Scientist: The target is a bacterial addiction module antidote protein of the HigA family: MAKLLKNPHPGEILQEEFLEPLGLSQNALAQAIGVPANRINEIIRGRRGITADTDLRLARFFALSEGYWLRLQNVYDMMEARREVGKAIGKIKPFSASGSAADPPSAPAGRRLYA

The starting antibody Fv, numbered sequentially along each chain, is: VH: EVQLQQSGAELVKPGASVKLSCTASGFILMKRPLHWVKQRPEQGLEWIGRILIVTGEIKYDPKFQGKATITADTSSNTAYLQLSSLTSEDTAVYYCARIIKSNYWGQGTTLTVSS VL: DIVLTQSQKFMSTSVGDRVSVTCKASQNIGNRLAWYQQKPGQSPKALIYSATNRYSGVPDRFTGSGSGTDFTLTISNVQSEDLAEYFCQQKSPNGITFGGGTKLEIK

Co-folded model of the target and the binder:
């Protein structure tokens, strides 16, 4: 049976790519960005997702673009969801749009937004 | 198995541009920072920069600002390094690398700039 | 920028010996130092992170020590396959720099 790729939680990225290389503790980070230490701990352990509030604080502190952590969270959530419900999603029939000129041709194949 | 596969050797003329590629297998390229490193025998290893692929945010070493352009294509799990206005000083081996607990480097791409 | 200096460019040793490769940082970097091995014709391979921690699969004979500005990679019971160049590396918010390298030759 083929082994699934590891899906690292954003907390793993925060710990391994930021805290460890920079010699920062979870407590020091929490203090620096003004959040409870338990929030950082739960994120690192993969028990808490990263919200917009936390993203803005981390982006400011690490001098990153806003939304970096939210995008990592989104990619994580989408991959977990596909693994859990992928079979059920495959049974959903795409909405059939007639060949009307309502949407531009550059829309992604197989999906169109409601006009 | 985690692997970074780089494009083949390049022979180019001074003043030209070149685009080198680095394709990941066994992991999701966009989730972790990807680094580019230059190696010359006399100058050793020089960090060029890194990309945070989920945002496209890049940090360059000042020596490479204006010389190097790092990009990525998430659909192909591939990162790129473009070098412009090539001179003999750009003759080197170029590596892409992931810096985490299980450190991975591509096999390197040899670039030769010669008339 | 943080400069890493490896004062010895070449070292020569024999199988079974103990050797130490040194690295000096231009400013205090705490424990933010890694060690890399590059065998001839190969890509660099990480050995040590955070000054003292071995990466998975790295033999026990490789030991990192030091903090602040003075760091050492010690190879005990040197093996023939340890023929390589060894680099120190630091990562900071401003970027990554490498030491100039130390080539270890096995007699």
């Amino acid at each position: 049976m083929a082994k699934l790729l590891k899906n690292p939680h954003p907390g793993e990225i925060l710990q391994e790519e930021f805290l460890e290389p920079l010699g920062l503790s979870q407590n020091a980070l929490a203090q620096a960005i003004g959040v409870p230490a338990n929030r950082i701990n739960e994120i690192i352990r993969g028990r808490r997702g990263i919200t917009a509030d936390t993203d803005l604080r981390l982006a400011r502190f690490f001098a990153l673009s806003e939304g970096y952590w939210l995008r990592l969270q989104n990619v994580y959530d989408m991959m977990e969801a596909r693994r859990e419900v992928g079979k059920a999603i495959g049974k959903i029939k795409p909405f059939s749009a007639s060949g009307s000129a309502a949407d531009p041709p550059s829309a992604p194949a197989g999906r169109r937004l409601y006009a | 198995e985690v692997q970074l596969q780089q494009s083949g050797a390049e022979l180019v003329k001074p003043g030209a541009s070149v685009k080198l590629s680095c394709t990941a297998s066994g992991f999701i390229l966009m989730k972790r920072p990807l680094h580019w490193v230059k190696q010359r025998p006399e100058q050793g290893l020089e960090w060029i920069g890194r990309i945070l692929i989920v945002t496209g945010e890049i940090k360059y070493d000042p020596k490479f600002q204006g010389k190097a352009t790092i990009t990525a294509d998430t659909s192909s799990n591939t990162a790129y390094l473009q070098l412009s206005s090539l001179t003999s000083e750009d003759t080197a081996v170029y590596y892409c690398a992931r810096i985490i607990k299980s450190n991975y480097w591509g096999q390197g791409t040899t670039l030769t700039v010669s008339s | 920028d943080i400069v890493l200096t490896q004062s010895q460019k070449f070292m020569s040793t024999s199988v079974g010996d103990r050797v130490s490769v040194t690295c000096k940082a231009s400013q205090n970097i705490g424990n933010r130092l890694a060690w890399y091995q590059q065998k001839p014709g190969q890509s660099p391979k990480a050995l040590i992170y955070s000054a003292t921690n071995r990466y998975s699969g790295v033999p026990d004979r490789f030991t990192g020590s030091g903090s602040g500005t003075d760091f050492t990679l010690t190879i005990s019971n040197v093996q023939s396959e340890d023929l390589a160049e060894y680099f120190c590396q630091q990562k900071s918010p401003n970027g990554i720099t490498f030491g100039g390298g130390t080539k270890l030759e096995i007699k």

Colleague: All structures and binding changes here are computed, and none has been confirmed by measurement.

Scientist: What does VH F27Y/K31D with VL S50A do?

Colleague: VH Lys31, in CDR-H1, hydrogen-bonds to the target's Asn7 and Pro8 backbone and rests against Pro8 and Val75. VH Phe27 and VL Ser50 only graze target Leu5 and Glu20. Predicted binding is reduced. No reliable pose emerges, though a short, acidic aspartate seems a poor substitute for lysine's reach.

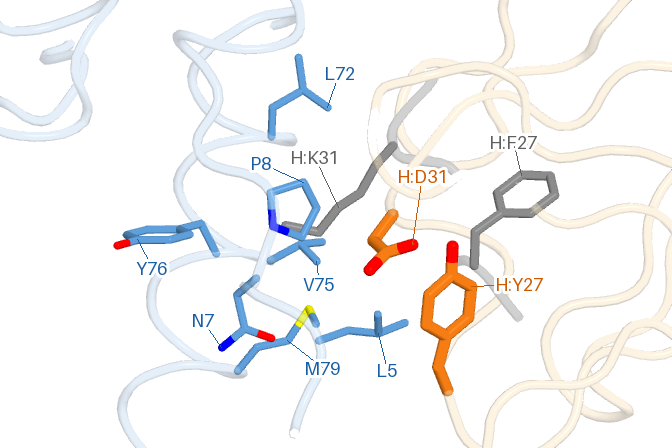
VH K31D/F27Y near target Leu5, Asn7, Pro8 and Val75, with old side chains gray, new ones orange and target residues blue. Here and below, any dashes link polar atoms that lie close in one sampled model; a bond that most other predictions lack is treated as absent in the text.

Scientist: Back on the starting sequence, what about VH P33I/R50K?

Colleague: VH Pro33 lies against target Glu17, and VH Arg50 skims Leu64. The calculation favors the pair, making this the reference. VH Ile33 keeps the Glu17 contact, while VH Lys50 has no stable partner. Neighboring contacts come and go, so replacing proline may let CDR-H1 settle differently.

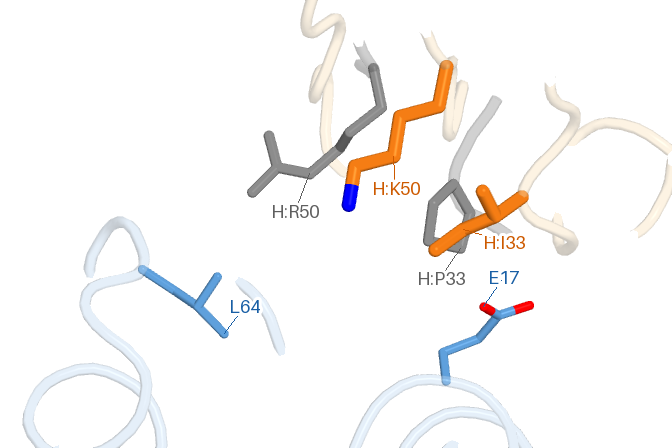
VH P33I/R50K with target Glu17 and Leu64.

Scientist: And VH R32I/I99F?

Colleague: VH Arg32 forms salt bridges with target Glu12 and Glu16 and contacts Pro8 and Ile13. VH Ile99 brushes Glu17. Predicted binding is sharply reduced, with no dependable pose. Isoleucine cannot pair with those glutamates, which is a likely cause, although the bulkier phenylalanine could contribute.

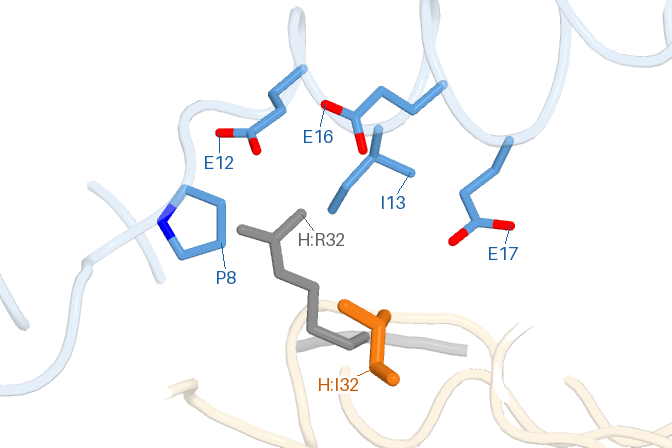
VH R32I with target Glu12, Ile13, Glu16 and Glu17.

Scientist: How does VH T55V with VL R32N fare?

Colleague: VH Thr55, in CDR-H2, touches target Tyr68 and Leu72, and its backbone hydrogen-bonds to Arg71. VL Arg32 leans on Leu22. Predicted binding is improved, and both mutations join the reference. VH Val55 retains those contacts and adds packing against Arg71, while VL Asn32 still meets Leu22. Exchanging a hydroxyl for a methyl plausibly suits this largely nonpolar patch.

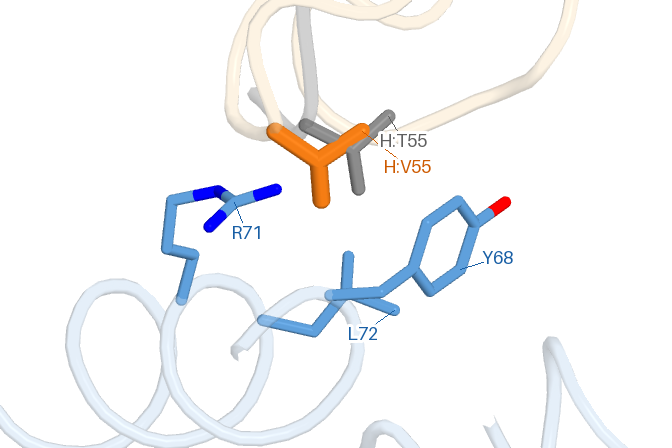
VH T55V with target Tyr68, Arg71 and Leu72.

Scientist: Suppose the next step is VH K31R with VL P93S.

Colleague: VH Lys31 meets target Asn7, Pro8 and Val75. VL Pro93, in CDR-L3, nestles against Phe18, Leu22 and Phe62. The combination is strongly disfavored by the calculation. The new residues add hydrogen bonds to the Pro8 and Phe62 backbones, respectively, but the Leu22 contact disappears, as does VH Arg98's salt bridge to Glu16. Those losses may outweigh the gains, but neither mutation can be blamed individually.

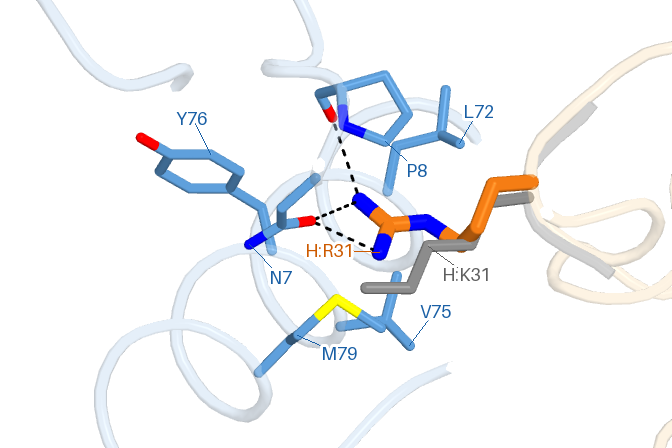
VH K31R with target Asn7, Pro8 and Val75.

Scientist: What happens with VH F27M/V55E?

Colleague: VH Phe27 hardly reaches target Leu5, whereas VH Val55 sits against Tyr68, Arg71 and Leu72. Predicted binding is greatly reduced. VH Met27 stays peripheral, and VH Glu55 merely grazes Arg71, forming no salt bridge. A charge probably fits poorly where valine supplied nonpolar packing.

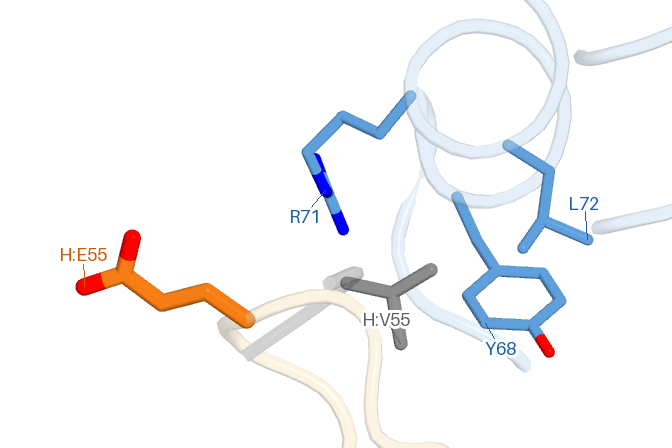
VH V55E with target Tyr68, Arg71 and Leu72.

Scientist: What about VH K31R/K50R/G56S?

Colleague: VH Lys31 still contacts target Asn7, Pro8 and Val75, while VH Lys50 and Gly56 have no lasting partners. This step is favored by the calculation and becomes the reference. VH Arg31 keeps those contacts, hydrogen-bonds to the Pro8 and Val75 backbones, and reaches Leu72. The restored VH Arg50 skims Leu64, and VH Ser56 makes no steady contact. Arginine's extra hydrogen-bond donors may help, but K31R also appeared in a disfavored pair, so context seems to matter.

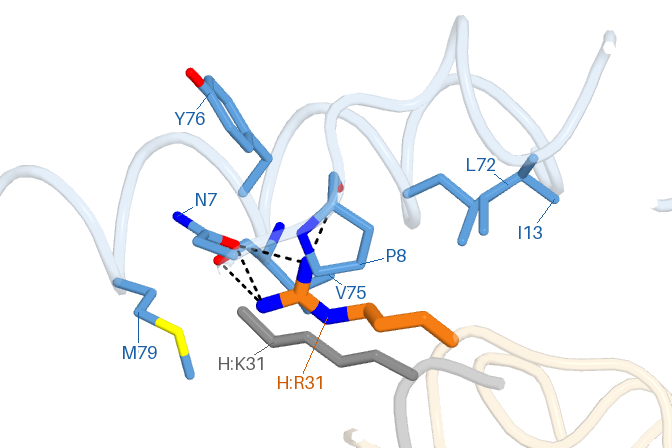
VH K31R with target Asn7, Pro8, Leu72 and Val75.

Scientist: Where does VH G26S/R32Q/R98Q lead?

Colleague: VH Gly26 brushes target Leu5. VH Arg32 forms salt bridges with Glu12, Glu16 and Glu17, and VH Arg98 with the latter two. Predicted binding is heavily reduced. The pose moves, VH Gln32 touches only Pro8, and the other new residues hold no contact. Neutral glutamine apparently cannot replace positive charge at this acidic helix.

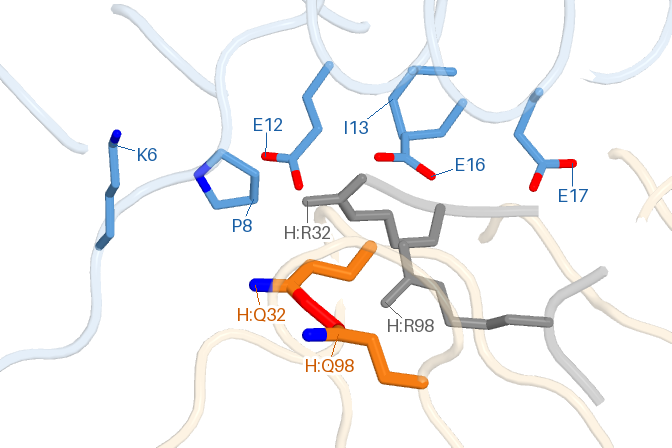
VH R32Q/R98Q with target Pro8, Glu12, Glu16 and Glu17.

Scientist: And VH I28K/I33K/L52D?

Colleague: VH Ile28 contacts target Leu5 and Met79, VH Ile33 contacts Glu17 and Phe18, and VH Leu52 contacts Tyr68. The calculation strongly disfavors this set and finds no convincing pose. Placing three charges at mostly hydrophobic contacts is probably too costly.

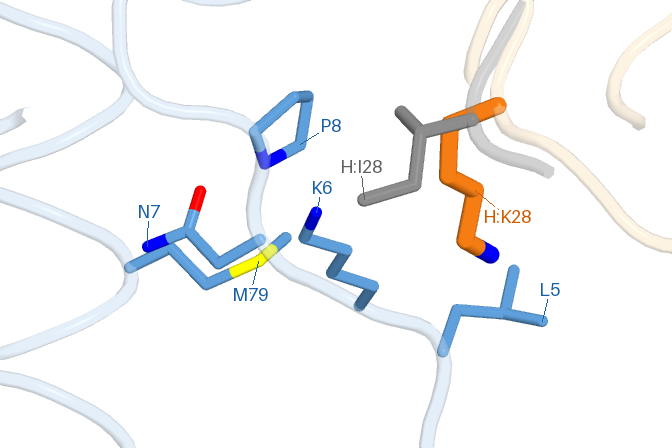
VH I28K, laid onto the reference pose, with target Leu5 and Met79.

Scientist: What comes of VL P93S/N94T/G95S?

Colleague: In the current reference, VL Pro93 only skims target Phe62, and the other two make no consistent contact. Predicted binding is improved, so all three carry forward. VL Ser93 packs against Phe62 and hydrogen-bonds to its backbone, VL Thr94 reaches Ala63, and VL Ser95 stays unengaged. Proline has less packing to lose than when P93S last appeared, which may help explain the difference.

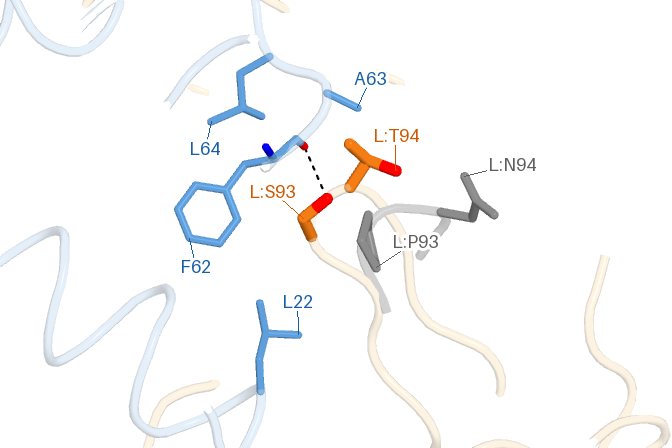
VL P93S/N94T with target Phe62 and Ala63.

Scientist: How about VH G26S/M30F/R31S?

Colleague: VH Gly26 grazes target Leu5, VH Met30 rests on Val75, and VH Arg31 links Asn7, Pro8, Leu72 and Val75. Here predicted binding is reduced. The first two positions keep their contacts, but VH Ser31 retains only packing on Pro8. Serine is presumably too short to span arginine's hydrogen-bond network.

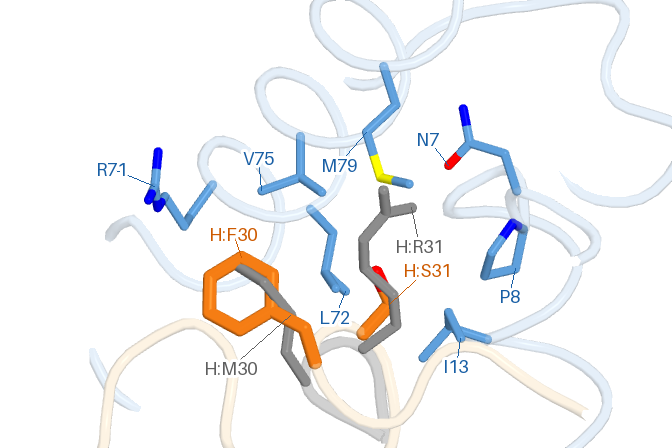
VH R31S/M30F with target Asn7, Pro8, Leu72 and Val75.

Scientist: Take VH F27N/I28L with VL K91N.

Colleague: VH Phe27 brushes target Leu5, VH Ile28 spans Leu5 and Met79, and VL Lys91 lies against Pro21. The step is strongly disfavored by the calculation. VH Asn27 gains Leu5 packing and a hydrogen bond to the Lys6 backbone, but VH Leu28 moves to Lys6 and Pro8, and VL Asn91 hardly reaches Pro21. VH Arg31 loses both bonds to the target backbone, suggesting that CDR-H1 sits less well.

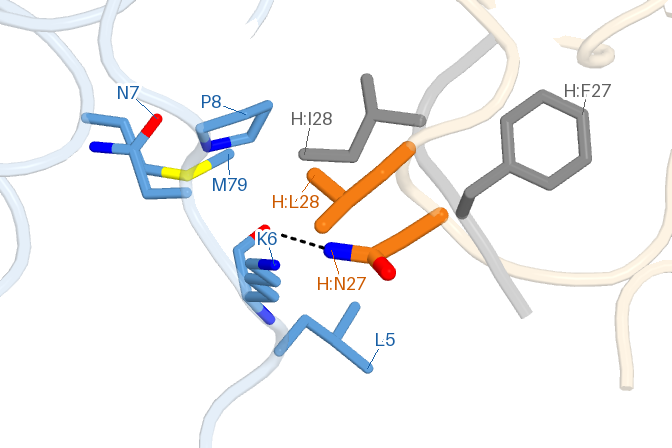
VH I28L/F27N with target Leu5, Lys6, Pro8 and Met79.

Scientist: What does VH I100H with VL S93K give?

Colleague: VH Ile100, in CDR-H3, packs against target Glu16 and Glu17, while VL Ser93 bonds to the Phe62 backbone. Predicted binding is much reduced. VH His100 contacts Pro21 instead, and VL Lys93 loses the hydrogen bond. Both sites may prefer the more compact original residues.

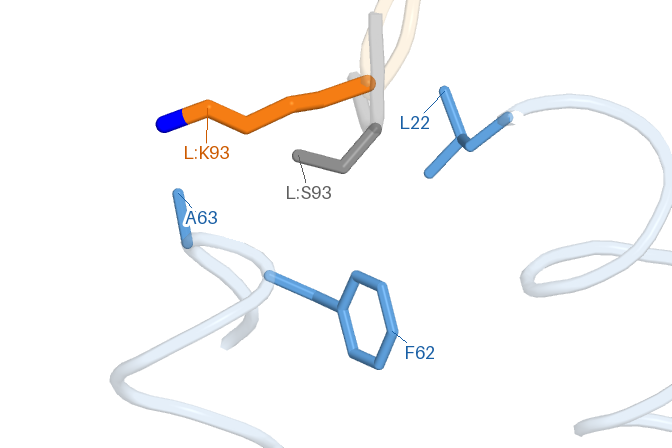
VL S93K with target Leu22, Phe62 and Ala63.

Scientist: And VH I100L/K101T?

Colleague: VH Ile100 has those same glutamate contacts, and VH Lys101 lies against target Glu20. The calculation disfavors this by a wide margin. VH Leu100 shifts to Pro21, VH Thr101 takes over Glu16 and Glu17, and VL Ser93 lets go of Phe62. The altered branching or lost charge may reposition CDR-H3 and disturb the light chain.

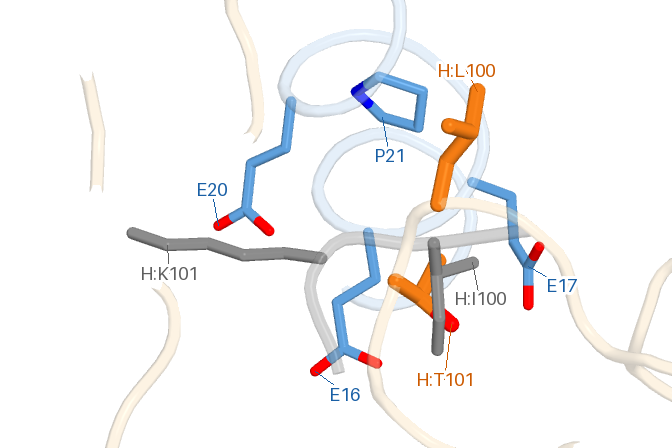
VH I100L/K101T with target Glu16, Glu17, Glu20 and Pro21.

Scientist: What about VH I28M/R32K with VL N32S?

Colleague: VH Ile28 touches target Leu5 and Met79, VH Arg32 engages three glutamates and Ile13, and VL Asn32 skims Pro21 and Leu22. Predicted binding is steeply reduced. VH Met28 and VL Ser32 preserve their contacts, but VH Lys32 loses Glu17 and Ile13. Charge alone may be insufficient without arginine's broad guanidinium group.

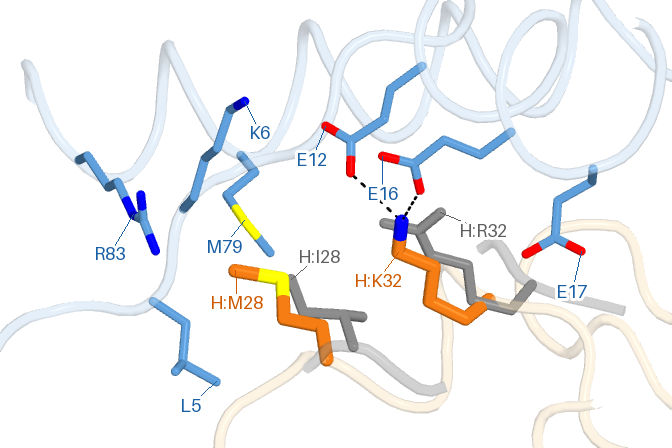
VH R32K/I28M with target Glu12, Glu16, Glu17, Leu5 and Met79.

Scientist: Which design comes out best overall?

Colleague: The one carrying VH K31R/P33I/T55V/G56S and VL R32N/P93S/N94T/G95S. Its modelled interface is confident, and predicted binding is greatly improved over the start: VH: EVQLQQSGAELVKPGASVKLSCTASGFILMRRILHWVKQRPEQGLEWIGRILIVVSEIKYDPKFQGKATITADTSSNTAYLQLSSLTSEDTAVYYCARIIKSNYWGQGTTLTVSS VL: DIVLTQSQKFMSTSVGDRVSVTCKASQNIGNNLAWYQQKPGQSPKALIYSATNRYSGVPDRFTGSGSGTDFTLTISNVQSEDLAEYFCQQKSSTSITFGGGTKLEIK

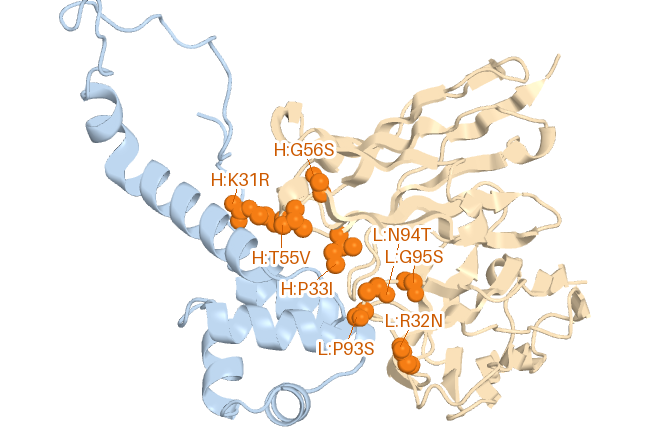
The final complex, with target pale blue, binder pale orange and side chains differing from the start as orange spheres.

Scientist: So what does this target want from a binder?

Colleague: The predictions favor positive charge facing its acidic helix: VH Arg32 against Glu12, Glu16 and Glu17, supported by VH Arg98 and Lys101, with VH Ile100 packed alongside. They also favor a long hydrogen-bond donor at VH position 31, reaching target Asn7 and the Pro8 and Val75 backbones.

Nonpolar side chains suit the rest of the heavy-chain interface: VH Ile28 on target Leu5 and Met79, VH Met30 on Val75, VH Ile33 on Phe18, and VH Leu52, Val54 and Val55 around Tyr68, Arg71 and Leu72. Small polar residues at VL positions 93 and 94 fit beside target Phe62 and Ala63.

The calculation argues against removing the arginines that face the glutamates, shortening VH residue 31, or charging the hydrophobic contacts. Even conservative swaps at VH positions 28, 32 and 100 appear in strongly disfavored steps. Because mutations always come in groups, each single-position preference remains an inference.